# Designing an antibody against ribosomal protein uS7c

The target is small ribosomal subunit protein uS7c (rps7) from *Euglena longa*. The site spans helices and nearby loops, with a mix of charged, polar and hydrophobic side chains.

Target sequence: MSTRKLQKRKILPNDSIYNSLLVSQTINKILSKGKKNIARYIFYKSMQNIEKIKNENPLDIFKKAVDNATPSIELRTQKRKKGQISKISIKTKLERRNKIALKFIINSAKKRSEKNIIQKLQGEILDAYNNTGAAVQKKEEIEKSKSPVNNNKKFISKNKKSKNKKQKKRLKRKKNIY

The binder is an antibody Fv, numbered sequentially along each chain.

Starting design: VH: QITLKESGPTLVKPTQTLTLTCTVSGFSLSSYYVHWIRQPPGKALEWLGVIYYSGSTDYNAAFMSRLTITKDNSKNQVVLTMNNMDPVDTATYYCARDYYDLRGYYFDYWGQGTLVTVSS VL: DIQMTQSPSSLSASVGDRVTITCKASQDISNYVAWYQQKPGKAPKLLIYAASSLQSGVPDRFSGSGYGTDFTFTISSLQPEDIATYFCQQYDNLPWTFGQGTKLEIK

Computed backbone of the complex, before any changes:
């Protein structure tokens, strides 16, 4: 997306190699603020290595990996103390769900046994691309926790004007909303 | 050059199953979502469903019991199957590409559409 | 389902006029609105996304605004080639839903 068309304050520019907002967001999440050059090197080298291993465009591999690690249900909310239980409306936008997937991929990569972070990240991306690995497992755990038969119930106030609760249940049933 | 094209029968009898194929070019089905949307004559567009990068799907609940979307990345094809067609299902059927960049679920490229008539 | 109510259903204006079309959502959808142009016998064409962002290649006489439930689409100076039906679409929650359309005619 061209930054010319967006409000300046909140708009993260696309990355310079793939021209992708997803890539820019990923680079920002790899390391602490202020280490951006190192984070770019780590990500781009991982993608270069993936390209050498696979017979596909590495951006396409990364997009599929992120999608596989993206939960169909978005987190919400909190509750107040005694008295009123209020909840917030949780948006099911792809943008927010992809941020969750990026967190899963990066955090899971850091826990891998490969010798350096570049190999850890490429390994986790390739696993998620194949719909396996720790990031995908975390996504599956979130989706399982929303099942009525799972004993894991979210204490959710009856929708105080929020309809996301019904939508989440329908999403779990094969993302079947209505 | 990005293109989508719907193909399949233009006439279906009531109770029959409709199968439409969307053939895409200029982008990878590994990288973009493809949606099916229909427009009954003189009426608003109706979203039917989407197939994601992974092959998982979401369907409009109003059609979910009759609707299946599948894809074949190697053939650049997305297939809509809709069972138990009824004259009210007469519409122009479109496939459309979801815009990639994280803002999702609006459609930057559409096929030309195919009119499917369900004769009574 | 989120209902998108569009007005007017039809509109007649002269070349050079400012044209305004509105869409009202049945619930808060923040800025997750797109606007499309559909000419007779053709597929819709995306004009505006995120309520106010202009799609690449679309003339700047088209614009959009709004947040929450009330959205406006504007053609600042109507041209002959703008004869079409215009639709809004929400993409905040499934199923994605569309306004019924505004037919725009030129006098």
């Amino acid at each position: 997306m061209s930054t010319r068309k967006l409000q300046k304050r909140k708009i993260l520019p696309n990355d310079s190699i793939y021209n992708s907002l997803l890539v820019s967001q990923t680079i920002n999440k790899i390391l602490s603020k202020g280490k951006k050059n190192i984070a770019r090197y780590i990500f781009y080298k991982s993608m270069q290595n993936i390209e050498k291993i696979k017979n596909e465009n590495p951006l396409d591999i990364f997009k599929k990996a992120v999608d596989n690690a993206t939960p169909s249900i978005e987190l919400r909310t909190q509750k107040r103390k005694k008295g009123q239980i209020s909840k917030i409306s949780i948006k099911t936008k792809l943008e927010r769900r992809n941020k969750i997937a990026l967190k899963f991929i990066i955090n899971s990569a850091k826990k891998r046994s490969e010798k350096n972070i570049i190999q850890k990240l490429q390994g986790e991306i390739l696993d998620a691309y194949n719909n396996t690995g720790a990031a995908v497992q975390k996504k599956e755990e979130i989706e399982k926790s929303k099942s009525p038969v799972n004993n894991n119930k979210k204490f959710i106030s009856k929708n105080k004007k929020s309809k996301n609760k019904k939508q989440k249940k329908r999403l779990k049933r094969k993302k079947n909303i209505y | 050059q990005i293109t989508l094209k719907e193909s399949g029968p233009t006439l279906v009898k009531p109770t029959q199953t409709l199968t439409l194929t969307c053939t895409v070019s200029g982008f990878s089905l590994s990288s973009y979502y493809v949606h099916w949307i229909r427009q009954p004559p003189g009426k608003a567009l109706e979203w039917l469903g989407v197939i994601y990068y992974s092959g998982s799907t979401d369907y409009n609940a109003a059609f979910m019991s009759r609707l299946t979307i599948t894809k074949d990345n190697s053939k650049n094809q997305v297939v809509l199957t809709m069972n138990n067609m009824d004259p009210v299902d007469t519409a122009t059927y479109y496939c459309a590409r979801d815009y990639y960049d994280l803002r999702g679920y609006y459609f930057d490229y559409w096929g030309q559409g195919t009119l499917v008539t369900v004769s009574s | 389902d989120i209902q998108m109510t569009q007005s007017p259903s039809s509109l007649s204006a002269s070349v050079g006029d400012r044209v305004t079309i509105t869409c009202k959502a049945s619930q808060d959808i923040s800025n997750y609105v797109a606007w499309y142009q559909q000419k007779p016998g053709k597929a819709p064409k995306l004009l505006i996304y995120a309520a106010s962002s202009l799609q690449s290649g679309v003339p700047d006489r088209f614009s959009g605004s709004g947040y929450g439930t009330d959205f406006t689409f504007t053609i600042s100076s109507l041209q002959p080639e703008d004869i079409a039906t215009y639709f809004c679409q929400q993409y905040d929650n499934l199923p994605w839903t569309f306004g019924q359309g505004t037919k725009l005619e030129i006098k």

All structures and binding effects here are computed, not measured, and may be mistaken. Each step makes script-chosen substitutions in the running best. At first that is the starting design, which has no reliable placement on the target.

## Step 1: heavy-chain S54R, light-chain W96Y

With heavy-chain S54R and light-chain W96Y, the design ranks just as poorly as the start. A positive charge in CDR-H2 and a smaller aromatic ring in CDR-L3 leave its placement uncertain, so neither is kept.

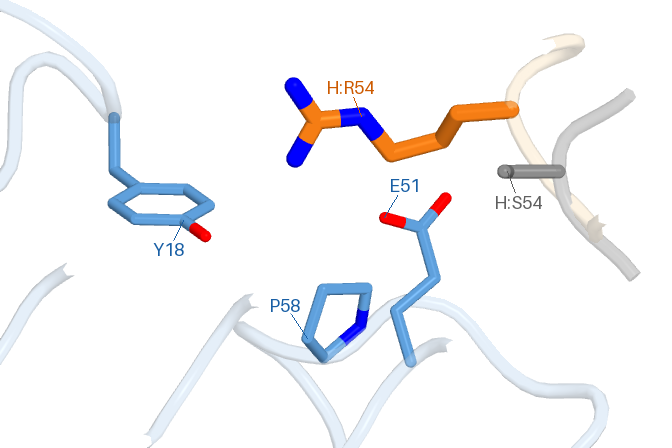
Heavy-chain S54R near target Y18, E51 and P58, with the old binder overlaid on the new pose (old side chain gray, new orange, target blue). Here and below, any dashes link polar atoms that lie close in one sampled model; the text goes by what most predictions agree on, which may be fewer bonds.

## Step 2: heavy-chain L102F/Y106G

Heavy-chain L102F/Y106G makes predicted binding far stronger and gives a new running best. The antibody now has a well-defined pose, with heavy-chain F102 in CDR-H3 nestled against target L21, L22, Q25, E95, N98 and K99.

A broad, nonpolar ring suits the leucines and the carbon stretches of the polar side chains in this helical patch. Heavy-chain G106 makes no lasting contact, though glycine may give the loop room to bend. The substitutions arrive together, so this step cannot divide the credit.

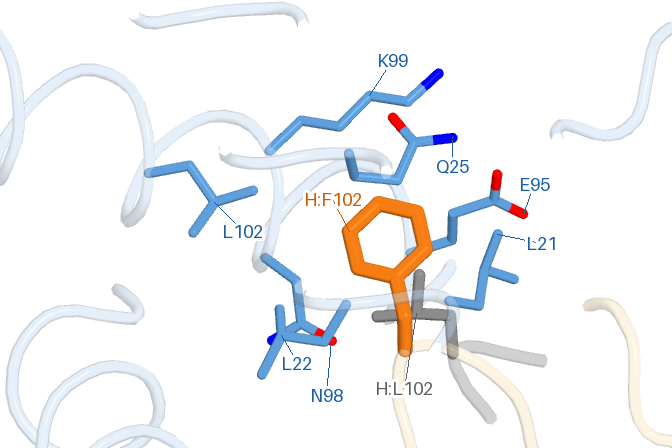
Heavy-chain L102F among target L21, L22, Q25, E95, N98 and K99.

## Step 3: heavy-chain Y52N/D58Q, light-chain I29W

The design carrying heavy-chain Y52N/D58Q and light-chain I29W ranks far lower and is dropped. In the running best, heavy-chain Y52 rests against target L94, while heavy-chain D58 forms salt bridges with target K91 and R97.

The substitutions strip CDR-H2 of that ring and that charge, which could explain why the pose becomes uncertain. Light-chain I29 has no regular target contact, but a bulky tryptophan might also disturb CDR-L1.

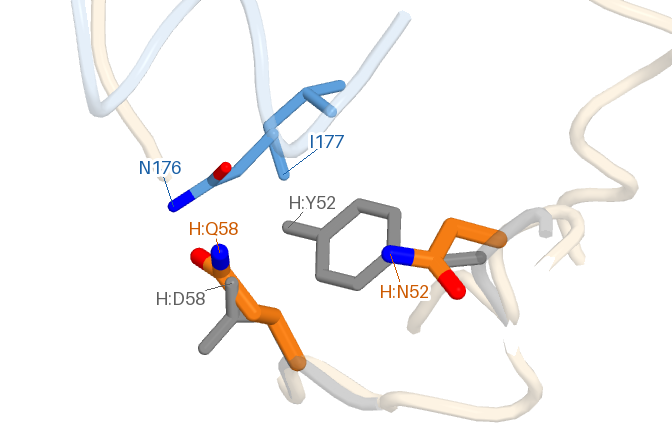
Heavy-chain Y52N/D58Q with target N176 and I177, the old binder overlaid on the new pose.

## Step 4: heavy-chain F102Y/G106Y, light-chain W96Y

Heavy-chain F102Y/G106Y with light-chain W96Y is predicted to impair binding severely, so the running best stays. No dependable pose remains. Tyrosine adds a hydroxyl to the ring that lay against target L21 and L22, and burying it could be costly. Restoring bulk at heavy-chain 106 could also reshape CDR-H3, and the light-chain effect cannot be separated out.

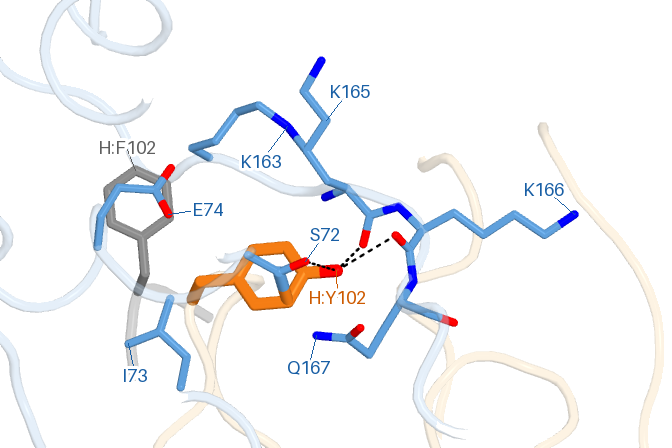
Heavy-chain F102Y near target S72, I73, E74 and K165, the old binder overlaid on the new pose.

## Step 5: heavy-chain F102L/G106S, light-chain W96Y

After heavy-chain F102L/G106S and light-chain W96Y, predicted affinity decreases sharply, and the variant is discarded. Its placement is again unclear. Leucine is hydrophobic but may fill the helical patch less well than phenylalanine, while serine allows fewer backbone shapes than glycine. Any of the three substitutions could contribute.

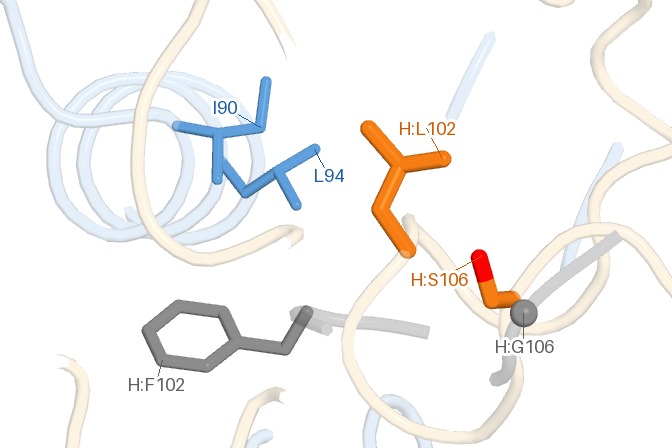
Heavy-chain F102L/G106S with target I90 and L94, the old binder overlaid on the new pose.

## Step 6: heavy-chain F107M/Y109V, light-chain N93D/W96Y

Combining heavy-chain F107M/Y109V with light-chain N93D/W96Y gives a design that ranks slightly higher and becomes the running best.

Of these positions, only light-chain 93 consistently touches the target. As aspartate it still lies against target K93 but loses its hydrogen bond to that residue's backbone. The hydrogen bond from heavy-chain Y100 to target N98 also disappears. These contacts do not explain the gain, which may come from how the loops are supported.

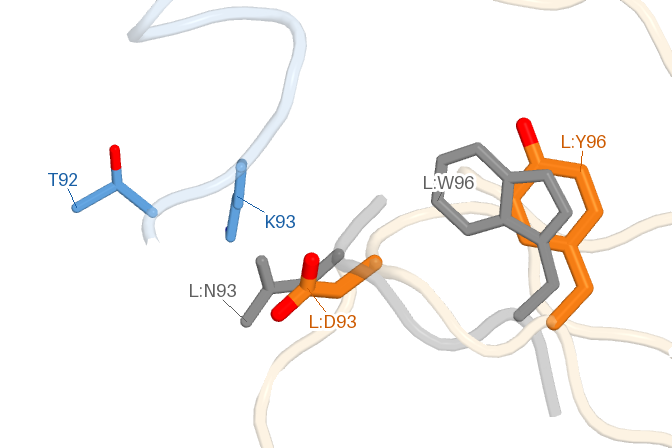
Light-chain N93D/W96Y with target T92 and K93.

## Step 7: light-chain A50K/D93N

The light-chain A50K/D93N variant is predicted to bind more weakly and is not kept. Light-chain 50, in CDR-L2, has no persistent contact as either residue, and light-chain 93 stays against target K93.

The differences appear in CDR-H2. Heavy-chain Y53 and S54 lose their backbone hydrogen bonds to target D67, while the loop gains other contacts with target K63, K64 and D67. That trade may be unfavorable, though its link to the substitutions is unclear.

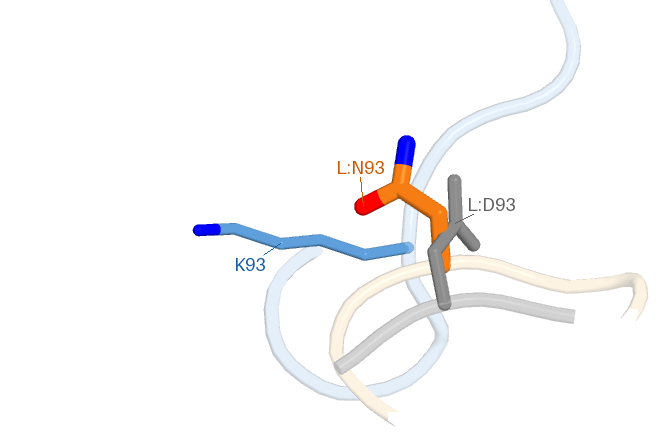
Light-chain D93N beside target K93.

## Step 8: heavy-chain S30T, light-chain D93N/L94F

Heavy-chain S30T with light-chain D93N/L94F leaves predicted binding about the same, and the running best stands. Heavy-chain 30 still grazes target D60, and light-chain 93 still meets target K93.

Light-chain F94 reaches target L94, which the leucine did not, and heavy-chain Y100 regains its hydrogen bond to target N98. Heavy-chain R103 now touches target I11 but also nears target R9, where repulsion may offset the added contacts.

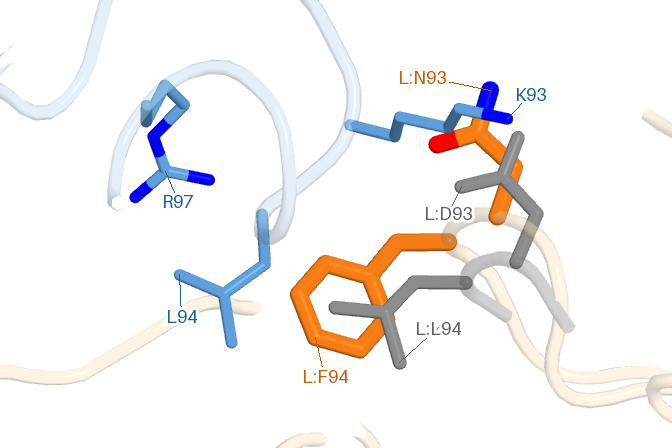
Light-chain D93N/L94F with target K93, L94 and R97.

## Step 9: heavy-chain F102Q

With heavy-chain F102Q alone, predicted binding is far weaker, so phenylalanine stays. The antibody can no longer be placed reliably. This step isolates position 102, and suggests that a flexible, polar amide cannot replace a hydrophobic ring against target L21, L22 and their neighbors.

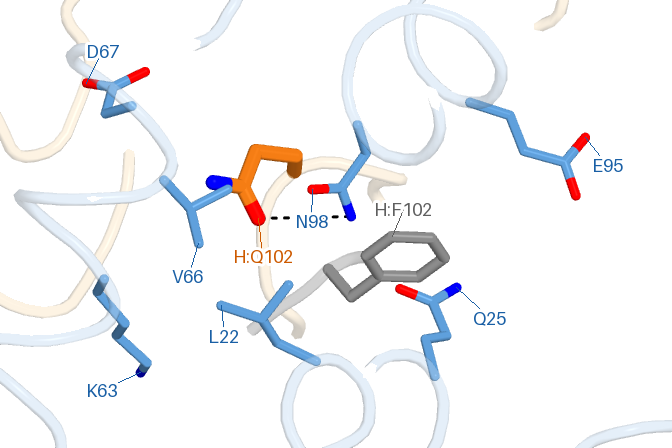
Heavy-chain F102Q with target L22, Q25, K63, E95 and N98.

## Step 10: heavy-chain S56N

Heavy-chain S56N ranks about level with the running best and is not carried forward. Serine has no regular contact here, while the longer asparagine brushes target D67 and K139. Contacts also appear elsewhere, including a hydrogen bond from light-chain S30 to target R9, but bring no clear benefit.

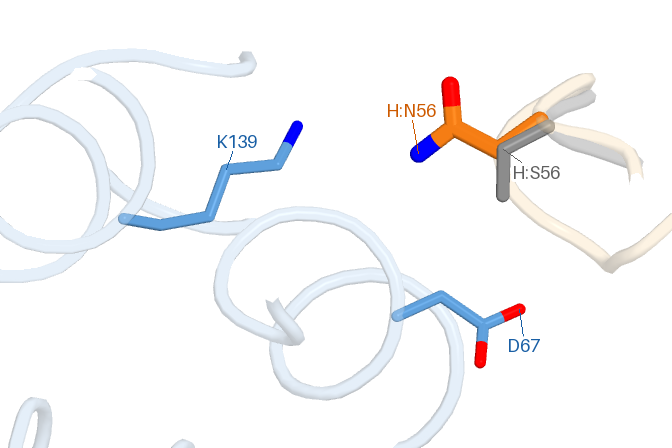
Heavy-chain S56N near target D67 and K139.

## Step 11: heavy-chain G55D, light-chain A50K/D93N/L94F

Together, heavy-chain G55D and light-chain A50K/D93N/L94F are predicted to improve binding slightly, and all four enter the running best. Light-chain F94 again adds a hydrophobic contact with target L94, and light-chain N93 stays against target K93. Heavy-chain S54 loses its backbone hydrogen bond to target D67.

Neither new charge engages the target steadily. The light-chain substitutions have all appeared in neutral or weaker variants, so the gain may depend on heavy-chain D55 or on the combination.

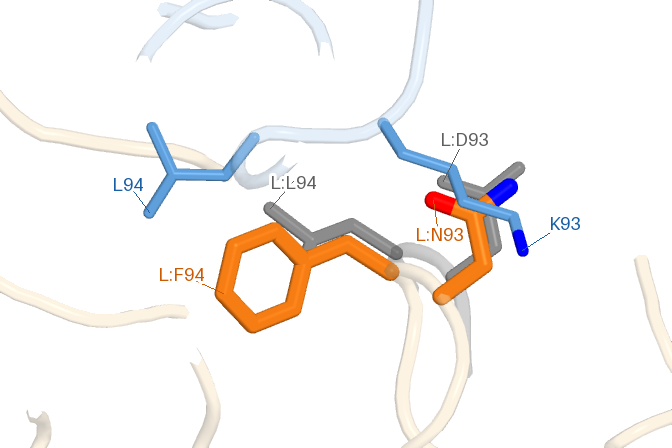
Light-chain D93N/L94F beside target K93 and L94.

## Step 12: heavy-chain D55G, light-chain K50Y

With heavy-chain D55G and light-chain K50Y, predicted affinity decreases, and the running best is unchanged. Neither position holds a target contact before or after. Heavy-chain S54 recovers its backbone hydrogen bond to target D67, but light-chain D92 now sits close to target E95. Repulsion between those acids may contribute to the loss.

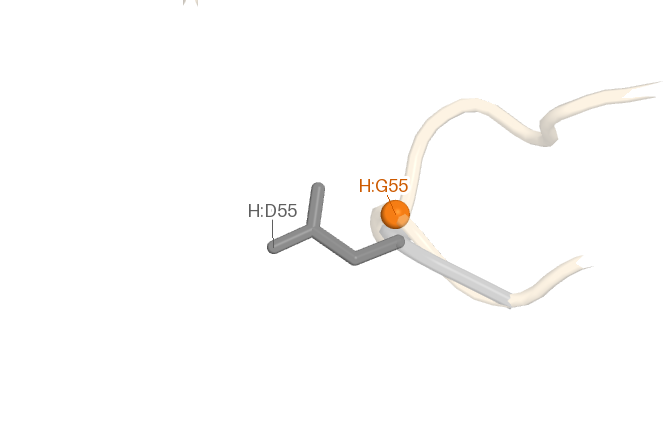
Heavy-chain D55G, with no target residue near enough to draw.

## Step 13: heavy-chain D101W

Heavy-chain D101W is predicted to bind far more weakly and is rejected. The aspartate forms a salt bridge with target K63 and hydrogen bonds with target S20 and the backbone of L21 and L22. Tryptophan is much larger, uncharged and unable to accept those bonds, which probably explains why the pose becomes uncertain.

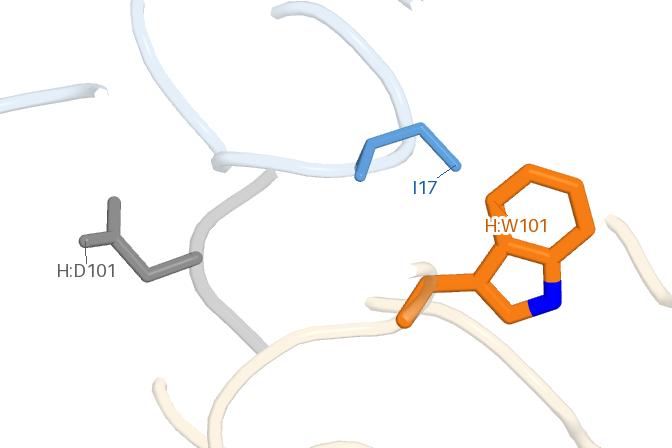
Heavy-chain D101W near target I17, the old binder overlaid on the new pose.

## Step 14: heavy-chain D58Q/F102R

Heavy-chain D58Q/F102R ranks far lower and is set aside. No clear pose survives. Glutamine removes the charge that paired with target K91 and R97, while arginine brings a positive charge to the position facing target L21, L22 and K99. Either could hurt, though step 9 suggests that losing the ring may be enough.

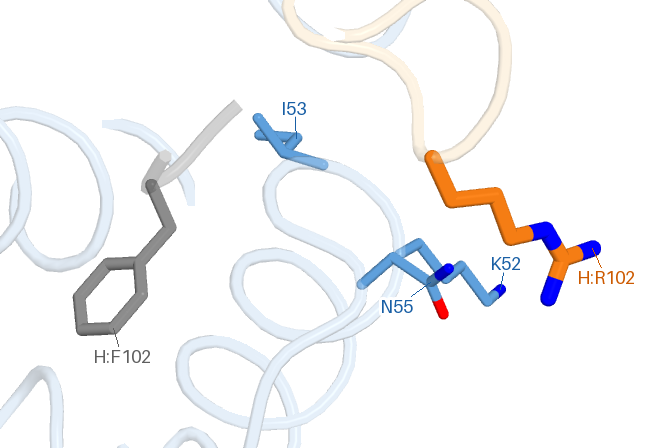
Heavy-chain F102R near target K52, I53 and N55, the old binder overlaid on the new pose.

## Step 15: heavy-chain S56N

Tried on the newer running best, heavy-chain S56N leaves predicted affinity essentially unchanged and is not adopted. Asparagine again skims target D67 and K139 where serine makes no lasting contact, apparently too lightly to matter.

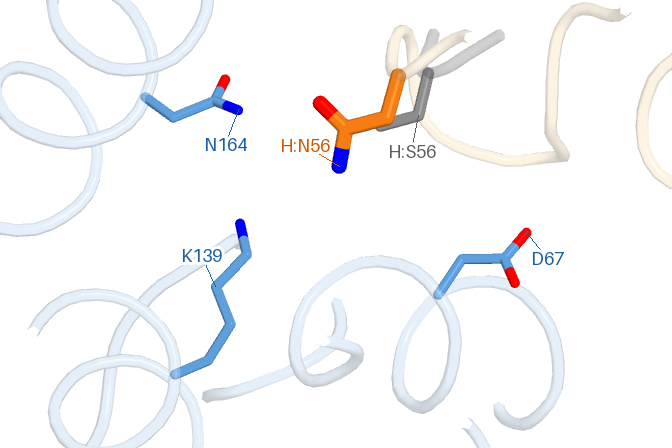
Heavy-chain S56N with target D67, K139 and N164.

## The final design

The best design overall comes from step 11. It carries heavy-chain G55D/L102F/Y106G/F107M/Y109V and light-chain A50K/L94F/W96Y, ranks far higher than the start, and has a confidently predicted interface.

Final design: VH: QITLKESGPTLVKPTQTLTLTCTVSGFSLSSYYVHWIRQPPGKALEWLGVIYYSDSTDYNAAFMSRLTITKDNSKNQVVLTMNNMDPVDTATYYCARDYYDFRGYGMDVWGQGTLVTVSS VL: DIQMTQSPSSLSASVGDRVTITCKASQDISNYVAWYQQKPGKAPKLLIYKASSLQSGVPDRFSGSGYGTDFTFTISSLQPEDIATYFCQQYDNFPYTFGQGTKLEIK

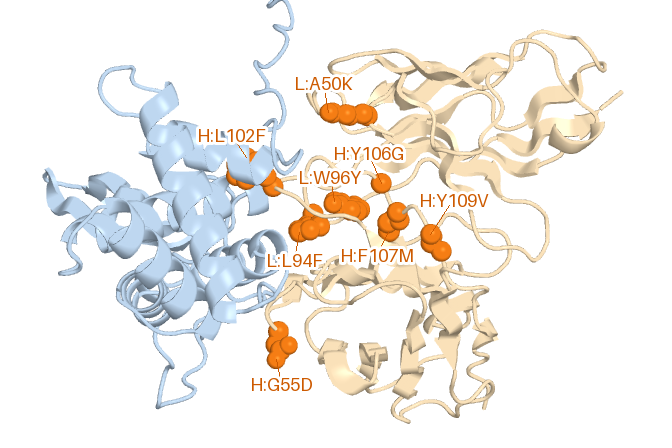
The final complex, with the target pale blue, the binder pale orange and side chains that differ from the start as orange spheres.

## What this target wants from a binder

The predictions favor an interface centered on CDR-H3. Heavy-chain 102 does best as phenylalanine, against the patch around target L21 and L22. Heavy-chain 101 favors a small acid that can pair with target K63 and accept hydrogen bonds from the target's backbone. Glycine at heavy-chain 106 accompanies every well-defined pose, though it is never tested alone.

Around this center, the modelled interface matches charges: heavy-chain D58 with target K91 and R97, heavy-chain R103 with target E95, and light-chain D92 with target R9 and K93. Heavy-chain Y33, Y52 and Y100 and light-chain F94 gather around target L94. These roles rest mainly on the predicted structure.

The predictions argue against a polar or charged residue at heavy-chain 102, tryptophan at heavy-chain 101 and, less certainly, losing the acid at heavy-chain 58 or bringing like charges together. Light extra contacts, such as those from heavy-chain 56, offer little predicted gain.